# Substitutions in a nanobody against a Thalassospira biotin/lipoyl-containing protein

The target was a biotin/lipoyl-containing protein from an unclassified Thalassospira.

Target sequence: MNQRGGTYNVNMPNFGNLGTYSVVEIFVQPGQVVAVEQPLLTVEANKTSSEVSAPVQGVVGTIMVSVGDEVYSGACVMTINT

Starting nanobody, numbered sequentially rather than by an antibody scheme: QVQLQESGGGLVQAGGSLRLSCAASGSTSSINLVDWDRQAPGKQRELVATIVDNGFKYYADSVKGRFTISRDNAKNTVYLQMNSLKPEDTAVYYCNAVVVNPDLGLDDYWGQGTQVTVSS

Structure prediction before any mutation:
Amino acid sequence: MNQRGGTYNVNMPNFGNLGTYSVVEIFVQPGQVVAVEQPLLTVEANKTSSEVSAPVQGVVGTIMVSVGDEVYSGACVMTINT
Amino acid sequence: QVQLQESGGGLVQAGGSLRLSCAASGSTSSINLVDWDRQAPGKQRELVATIVDNGFKYYADSVKGRFTISRDNAKNTVYLQMNSLKPEDTAVYYCNAVVVNPDLGLDDYWGQGTQVTVSS
């Protein structure tokens, strides 16, 4: 089926705002298995919350962000090992 | 370390229902998630549904609203309830148990598959 043994970078999607989003909540921790579309974290801008979900099944590796951090679209927020 | 046995497949008319079972044995407490995949003749295997040990569930768009994945922990069994079946659901259905190994990689354990045939 799909490949194993790689590392997937989860990047902040372009939700349409030009500035930064604040990280509101992180639902996962390093070493946790995640399924496709499983929620990873929420971000907020202009009082609108957006959810970042797993693009692949795998194990959460490094989480590069903390609650309260500001992130731009395209920034890597965590890795998933497949 | 983990053995899986699918059951519950068969022949059913369009609009009908079937419930597939994936019974697990061996090191079952180590299972982190269970997938149901299917493969129709001449097509690539596709992911149908997932249940994660924390209760999160995923469904492919083609089955949302018609299929339900669930788990009975006392029986070490994952179910796929398939309602409103269509001829395009005809496939061999496989369960796959996923375990995080000590190196933080993933090990896959597969069942033998069970045939589902939906007649018009």

All structures and effects on binding described here were inferred by computation, and none was observed experimentally.

1. The first candidate carried Asp35Asn in CDR1 and Val52Thr in CDR2. Asp35 had grazed the target's Gln57, while Val52 lightly touched its Val33, Ala35 and Gln38. The pair was superior by the score and became the parent. Asn35 formed a hydrogen bond to target Gln57, and Thr52 stayed near Ala35 and Gln38. The new bond may have helped, though neither substitution was tested alone.

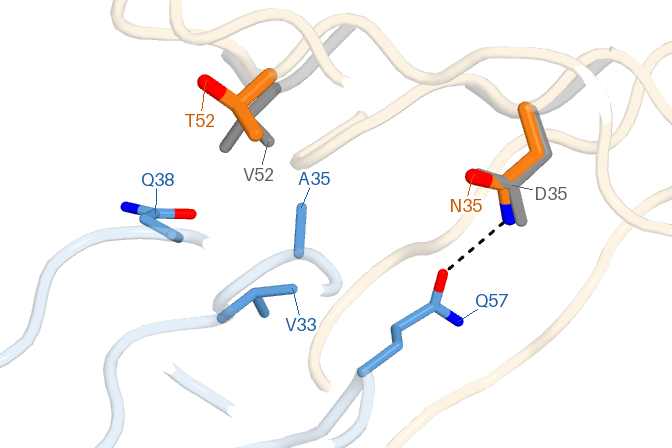
Val52Thr and Asp35Asn beside target Val33, Ala35, Gln38 and Gln57, with old side chains gray, new ones orange and target residues blue. In every panel, a dashed line is a polar contact in that particular model; the description keeps to bonds found in a majority of the models.

2. Next came Asn54Leu and Phe56Leu in CDR2, with Val98Ile in CDR3. Phe56 had rested against target Ala35, Glu37, Gln38 and Pro39, whereas Asn54 only brushed Gln32 and Gln38, and Val98 brushed Gln57. The result was computed to be strongly unfavorable, and the parent stayed. No reliable binding pose emerged, perhaps because leucine could not cover the target loop as the flat ring had.

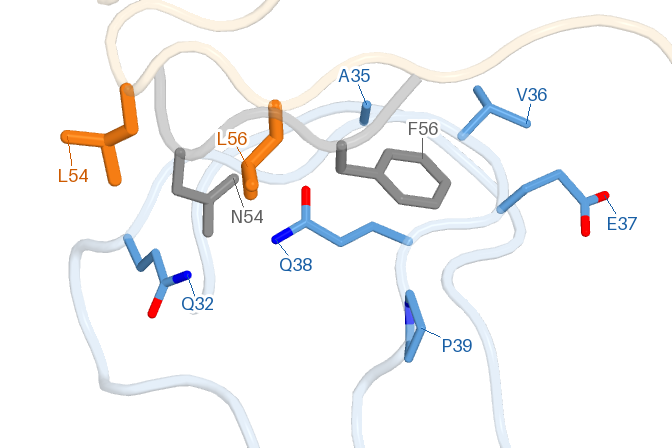
Phe56Leu and Asn54Leu with target Gln32 and Ala35 through Pro39.

3. Asn54Leu was then paired with Tyr58Ile, also in CDR2. Asn54 had lain at the edge of target Gln32 and Gln38, and Tyr58 against Val36 and Glu37. By the score, this candidate was far inferior. Leu54 packed against target Gln32, but Ile58 contacted Ala35 and Gln38 instead of the tyrosine's partners. Binder Phe56 lost target Ala35 and Glu37, and binder Val100 lost Val33, suggesting a disturbance that spread across the interface.

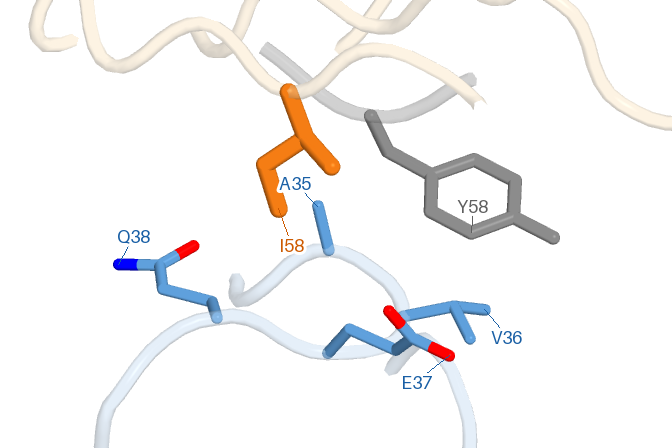
Tyr58Ile with target Ala35, Val36, Glu37 and Gln38.

4. This candidate combined the reversion Asn35Asp with Lys57Thr in CDR2 and Val100Leu in CDR3. Asn35 had hydrogen-bonded to target Gln57, Val100 had touched Val33, and Lys57 had no lasting contact. The set was computed to be favorable and was carried forward. Asp35 now bonded to target Asn2, Leu100 reached both Val33 and Val59, and Thr57 remained free of the target. The longer leucine plausibly bridged the two hydrophobic valines better, although its contribution was not isolated.

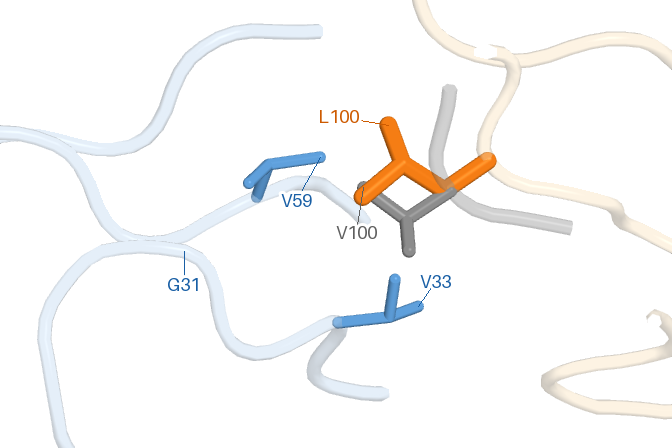
Val100Leu with target Gly31, Val33 and Val59.

5. Asn32Gly and Leu33Phe in CDR1 accompanied Tyr58Arg and, in CDR3, Asp108Asn. On the target, Asn32 had contacted Val33; Leu33 had covered Val33, Ala35 and Gln57; Tyr58 had met Val36 and Glu37; and Asp108 had formed a salt bridge with Arg4. The candidate proved much inferior by the score. Phe33 added target Val34 and Arg58 paired with Glu37, but the pose shifted, and the Arg4 salt bridge and the hydrogen bond to Asn2 disappeared. The new contacts apparently did not repay those losses.

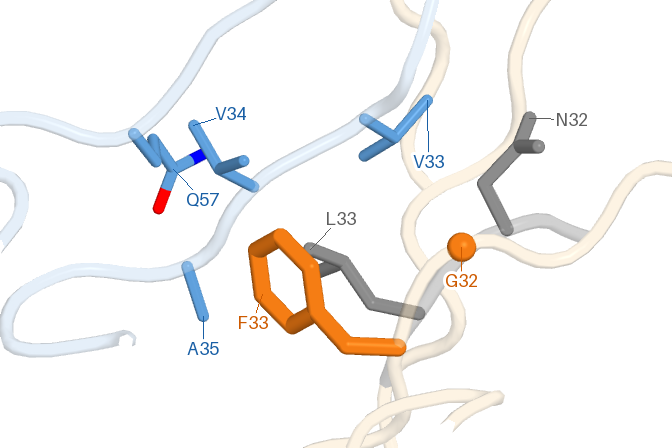
Leu33Phe and Asn32Gly with target Val33, Val34, Ala35 and Gln57.

6. The substitutions here were Asn32Ser, Phe56Tyr, Thr57Ile and Val99Thr. Asn32 had leaned on target Val33 and Phe56 on the Ala35–Pro39 loop, while the other two made no steady contact. Together they were computed to be unfavorable. Ser32 kept its partner, Tyr56 traded packing against target Glu37 for a hydrogen bond to its backbone, and binder Asp35 gained a bond to Gln57. Burying a hydroxyl may have carried a cost, but the contacts gave no clear explanation.

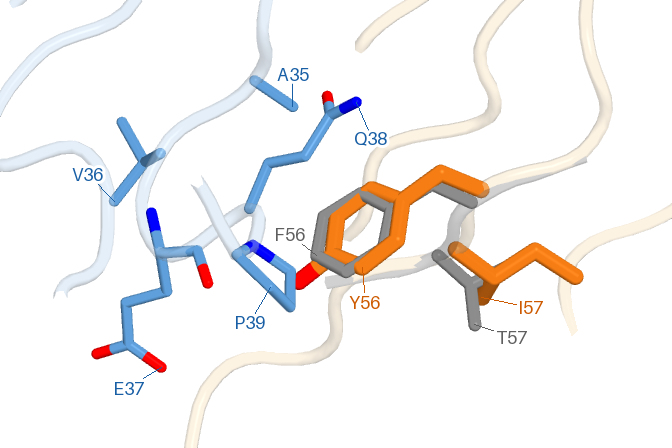
Phe56Tyr and Thr57Ile with target Ala35 through Pro39.

7. Leu33His, Asp35Glu, Phe56Leu and Val98Leu were made together. Leu33 had sat against target Val33, Ala35 and Gln57, Asp35 had bonded to Asn2, Phe56 had covered the Ala35–Pro39 loop, and Val98 had skimmed Arg4 and Gln57. This design was far inferior to the parent by the score and could not be placed with confidence. A polar histidine on a largely hydrophobic patch and the loss of the phenyl ring were both plausible causes.

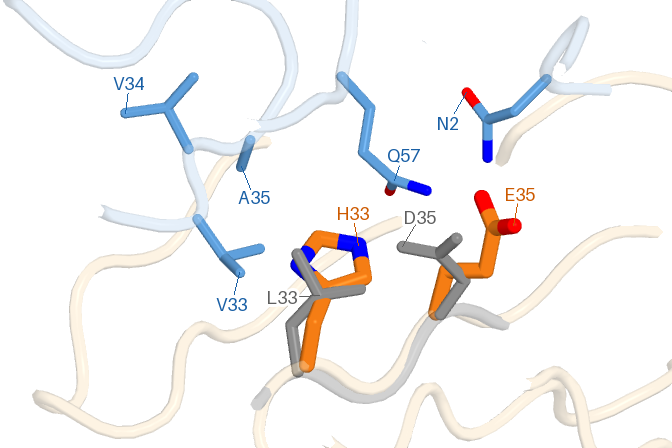
Leu33His and Asp35Glu, overlaid on the parent's pose, with target Asn2, Val33, Val34, Ala35 and Gln57.

8. Phe56Met came with Val98Phe. Phe56 had spanned target Ala35, Glu37, Gln38 and Pro39, and Val98 had just reached Arg4 and Gln57. The exchange was computed to be highly unfavorable and gave no dependable pose. Flexible methionine may have been a poor replacement for a rigid ring, or Phe98 may have crowded the interface.

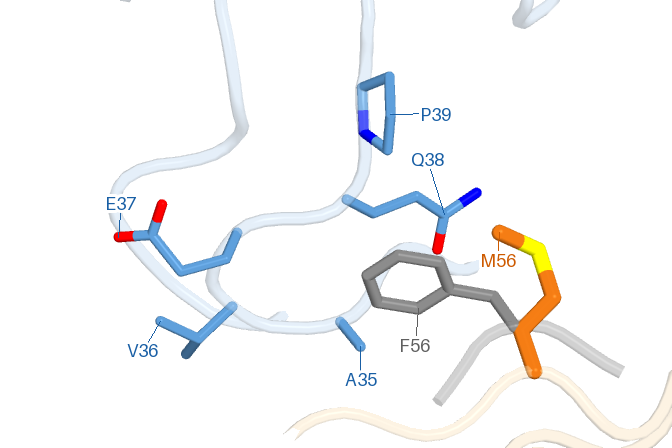
Phe56Met with target Ala35 through Pro39.

9. Asn32Arg joined the CDR3 substitutions Val98Glu, Leu106Trp and Asp108Trp. Asn32 had touched target Val33, Val98 had grazed Arg4 and Gln57, Leu106 had nestled against Arg4, Gly58 and Val59, and Asp108 had paired with Arg4. The score rated this candidate greatly inferior. Its pose was uncertain, but tryptophan could not supply the salt bridge, and two such large rings probably fitted poorly near target Arg4.

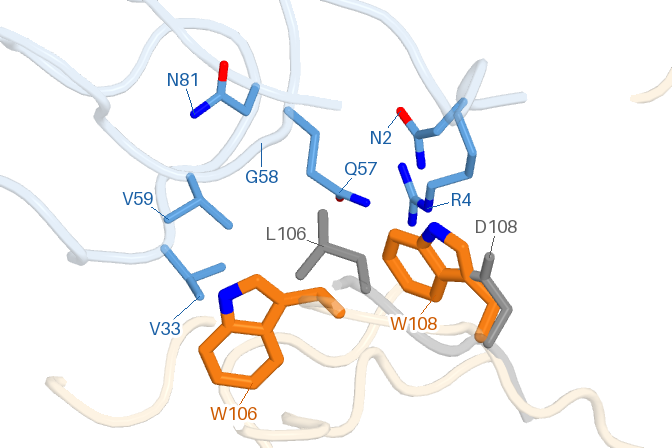
Leu106Trp and Asp108Trp, overlaid on the parent's pose, with target residues including Arg4, Val33, Gly58 and Val59.

10. Another candidate carried Asp35Leu, Phe56Tyr, Leu100Phe and Asp108Ser. The aspartates had held target Asn2 and Arg4 respectively, Phe56 had lain on the Ala35–Pro39 loop, and Leu100 had bridged Val33 and Val59. The combination was computed to be very unfavorable. No convincing complex formed in the model, possibly because both acidic anchors to the target's N-terminal segment were removed at once.

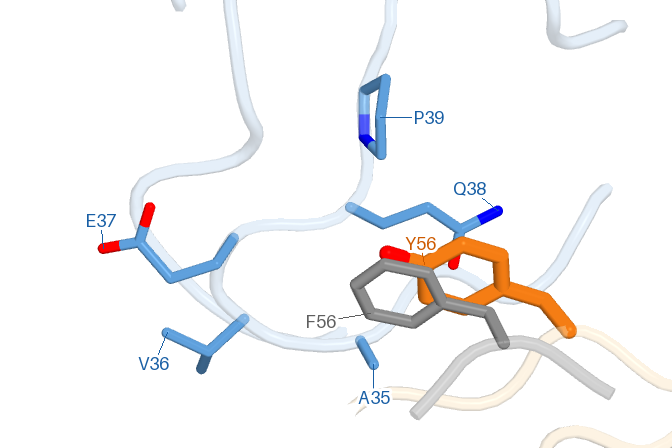
Phe56Tyr with target Ala35 through Pro39.

11. Asn32Ile, Tyr58Trp, Leu100Ser and Asp108Gly followed. The target partners had been Val33 for Asn32, Val36 and Glu37 for Tyr58, Val33 and Val59 for Leu100, and Arg4 for Asp108. By the score the design was far inferior, and its placement was unresolved. Serine offered little hydrophobic surface and glycine no charge, so the tryptophan need not have been responsible.

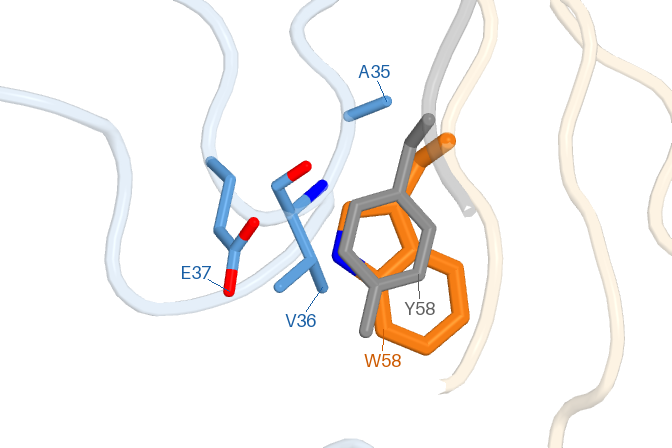
Tyr58Trp with target Ala35, Val36 and Glu37.

12. Phe56Tyr, Val98Ile and Asp108Glu each lengthened a side chain slightly. Phe56 had covered the target's Ala35–Pro39 loop, Val98 had brushed Arg4 and Gln57, and Asp108 had paired with Arg4. They were computed to be strongly unfavorable, with no trustworthy pose. Since Tyr56 had allowed a pose in candidate 6, the added bulk near target Arg4 was a reasonable suspect, even with the negative charge preserved.

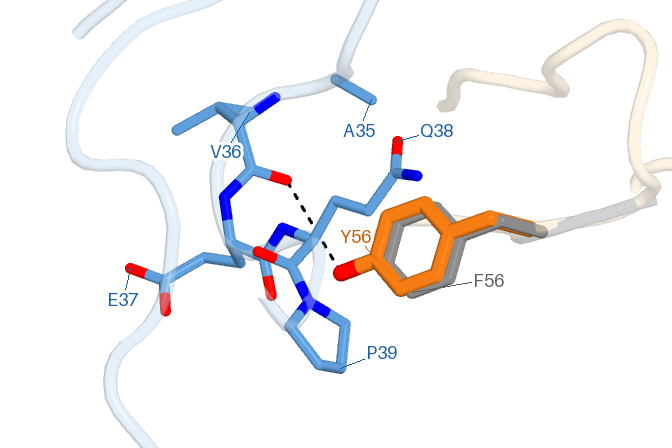
Phe56Tyr beside target Ala35, Val36, Glu37, Gln38 and Pro39.

13. Asn32Leu, Tyr58Phe and Leu100Tyr altered one position in each CDR. Asn32 and Leu100 had shared target Val33, Leu100 had also reached Val59, and Tyr58 had rested on Val36 and Glu37. The candidate came out much inferior by the score. Without a reliable pose, the cause remained open: the hydroxyl of Tyr58 may have mattered, or the larger residues may have crowded target Val33.

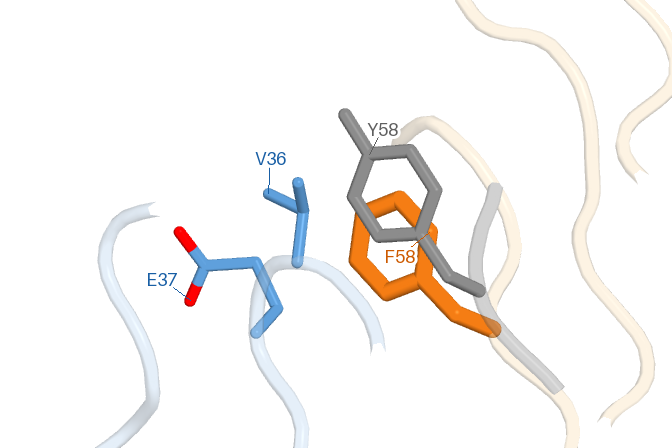
Tyr58Phe with target Val36 and Glu37.

14. Asn54Ser was combined with Leu106Thr. Asn54 had made glancing contact with target Gln32 and Gln38, while Leu106 had packed against Arg4, Gly58 and Val59. The computed effect was highly unfavorable, and no pose could be assigned confidently. Shortening the leucine to a partly polar side chain seemed the likelier cause, given its closer involvement with the target.

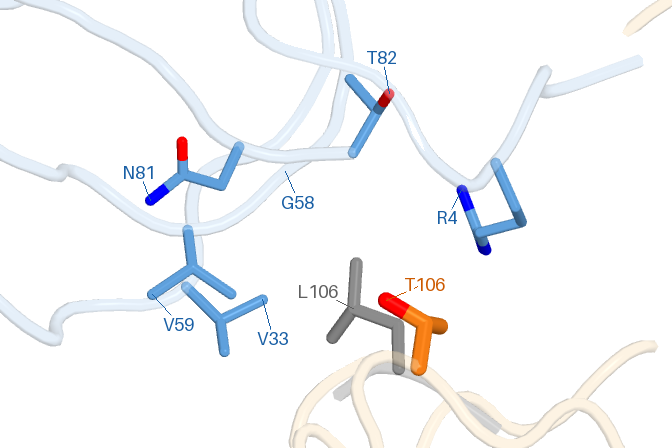
Leu106Thr, overlaid on the parent's pose, with target residues including Arg4, Val33, Gly58 and Val59.

15. Ser29Phe and Asn32Ser in CDR1 went with Pro102Glu and Leu104Gly in CDR3. Of the old residues, only Asn32 had a steady target contact, with Val33. This candidate was superior by the score and replaced candidate 4 as the parent. Ser32 kept that contact, Gly104 grazed target Val59, and Phe29 and Glu102 made no lasting contact. Elsewhere in the binder, Asp35 added a hydrogen bond to target Gln57 and Leu106 reached Val33, while Thr50 loosened from Ala35. The benefit may have been indirect, since removing a proline and adding a glycine could have let CDR3 settle differently.

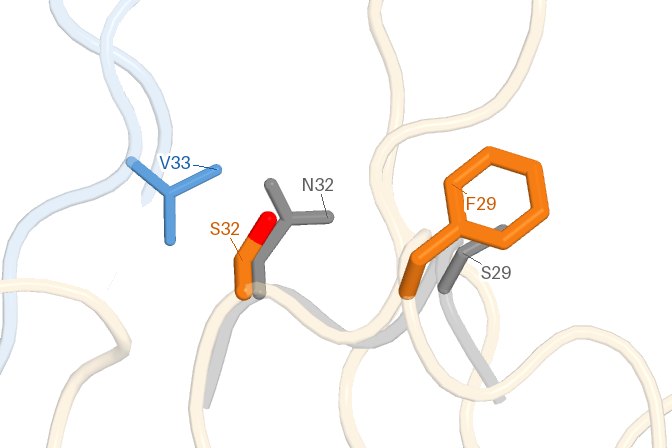
Asn32Ser and Ser29Phe with target Val33.

16. Thr50Val, Tyr58Asp and Val98Ala were made in that parent. Thr50 had skimmed target Ala35, Tyr58 had lain against Val36 and Glu37, and Val98 had grazed Arg4 and Gln57. The set was computed to be very unfavorable. Val50 packed against target Ala35, but Asp58 scarcely reached Glu37 and Ala98 only brushed Gln57. Binder Asp35 lost its hydrogen bonds to the target, and Phe56 lost Glu37. Removing the ring probably cost packing, perhaps compounded by repulsion between Asp58 and the target's glutamate.

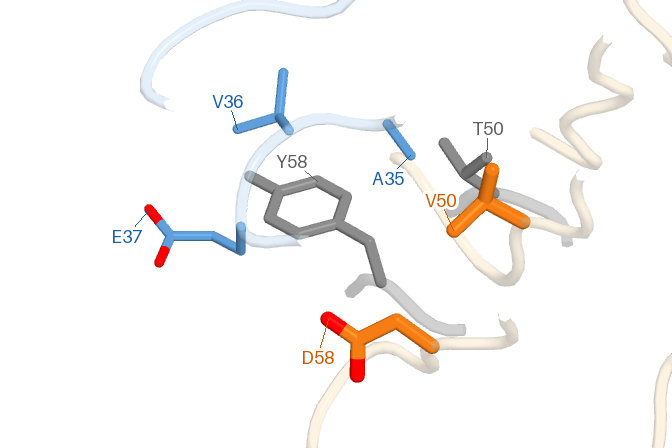
Tyr58Asp and Thr50Val with target Ala35, Val36 and Glu37.

17. The next set was Ser32Ala, Phe56Trp, Tyr58Leu and Leu106Ile. Ser32 had touched target Val33, the two aromatics had covered Ala35 through Pro39, and Leu106 had contacted Arg4, Val33, Gly58 and Val59. Far inferior by the score, the candidate had no well-defined pose. All the replacements were hydrophobic, which suggested that side-chain shape mattered as well.

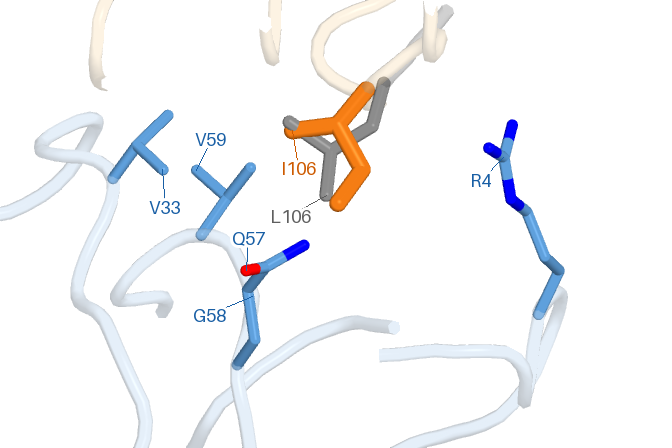
Leu106Ile with target Arg4, Val33, Gln57, Gly58 and Val59.

18. Tyr58Arg was tried with two reversions, Ser32Asn and Glu102Pro. Tyr58 had contacted target Val36 and Glu37, Ser32 had met Val33, and Glu102 had no steady partner. These substitutions were computed to be strongly unfavorable. Asn32 and Arg58 preserved the local packing, Arg58 added a salt bridge to target Glu37, and Pro102 stayed out of contact. However, binder Asp35 lost its bonds to Asn2 and Gln57, and Leu106 left Arg4. As in candidate 5, the new charge pair apparently could not offset losses elsewhere.

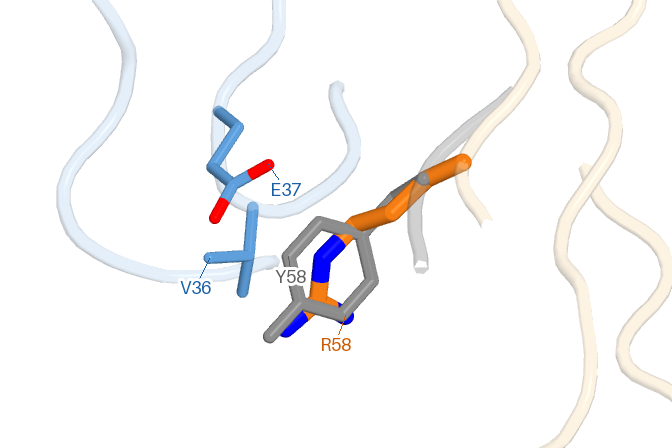
Tyr58Arg with target Val36 and Glu37.

19. Thr50Asn and Tyr58Leu both lay in CDR2, where Thr50 had lightly touched target Ala35 and Tyr58 had covered Val36 and Glu37. The pair was much inferior to the parent by the score. No reliable pose was found, consistent with a need for the tyrosine, although Asn50 could also have contributed.

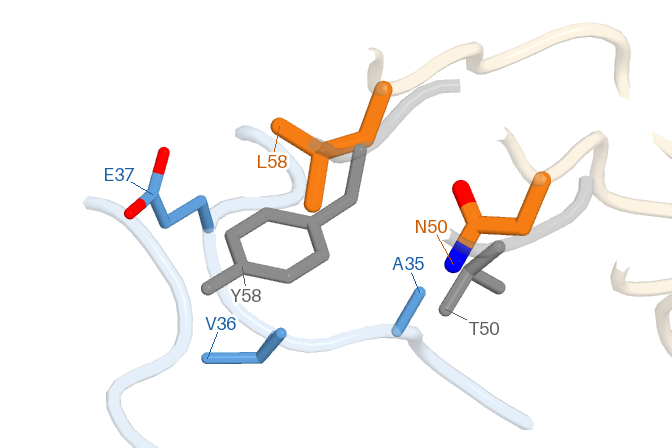
Tyr58Leu and Thr50Asn with target Ala35, Val36 and Glu37.

Candidate 15 was the best overall, far superior to the starting nanobody by the score and with a confidently predicted interface. It carried Ser29Phe, Asn32Ser, Val52Thr, Lys57Thr, Val100Leu, Pro102Glu and Leu104Gly, with position 35 restored to aspartate.

Final sequence: QVQLQESGGGLVQAGGSLRLSCAASGSTFSISLVDWDRQAPGKQRELVATITDNGFTYYADSVKGRFTISRDNAKNTVYLQMNSLKPEDTAVYYCNAVVLNEDGGLDDYWGQGTQVTVSS

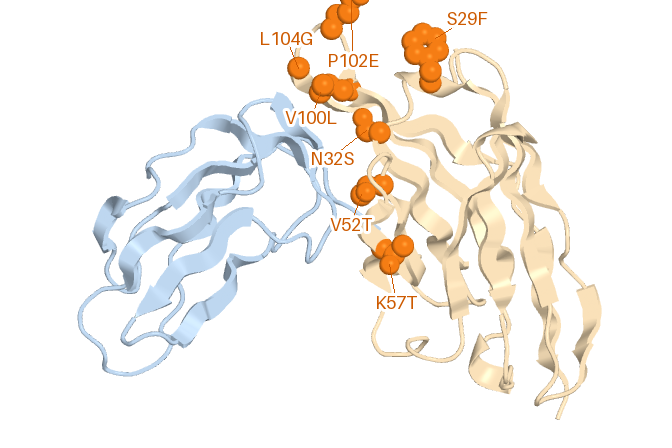
The whole final complex, with the target pale blue, the binder pale orange and side chains that differ from the start as orange spheres.

For this target, the predictions favored leucines at binder positions 33, 100 and 106, gathered around target Val33 and extending to Ala35 and Val59, with Ser32 alongside. They favored Phe56 and Tyr58 over the target's Ala35–Pro39 loop. The preferred polar anchors were Asp35, hydrogen-bonded to target Asn2 and Gln57, and Asp108, paired with Arg4, although asparagine was also accommodated at binder position 35. From the framework, Arg45 and Leu47 added packing against target Met1 and Val36 respectively.

The predictions argued against replacing Phe56, Tyr58, Asp108 or the three leucines, even with close relatives, and against gaining a salt bridge to target Glu37 at the expense of existing contacts. Every candidate that altered the binder's lightly contacting Thr50, Asn54 or Val98 was also unfavorable. Because substitutions always came in groups, these preferences remained inferences. The predicted gains came from keeping the aromatic pair and the Arg4 salt bridge while extending aliphatic packing modestly and varying residues at or beyond the rim of the interface.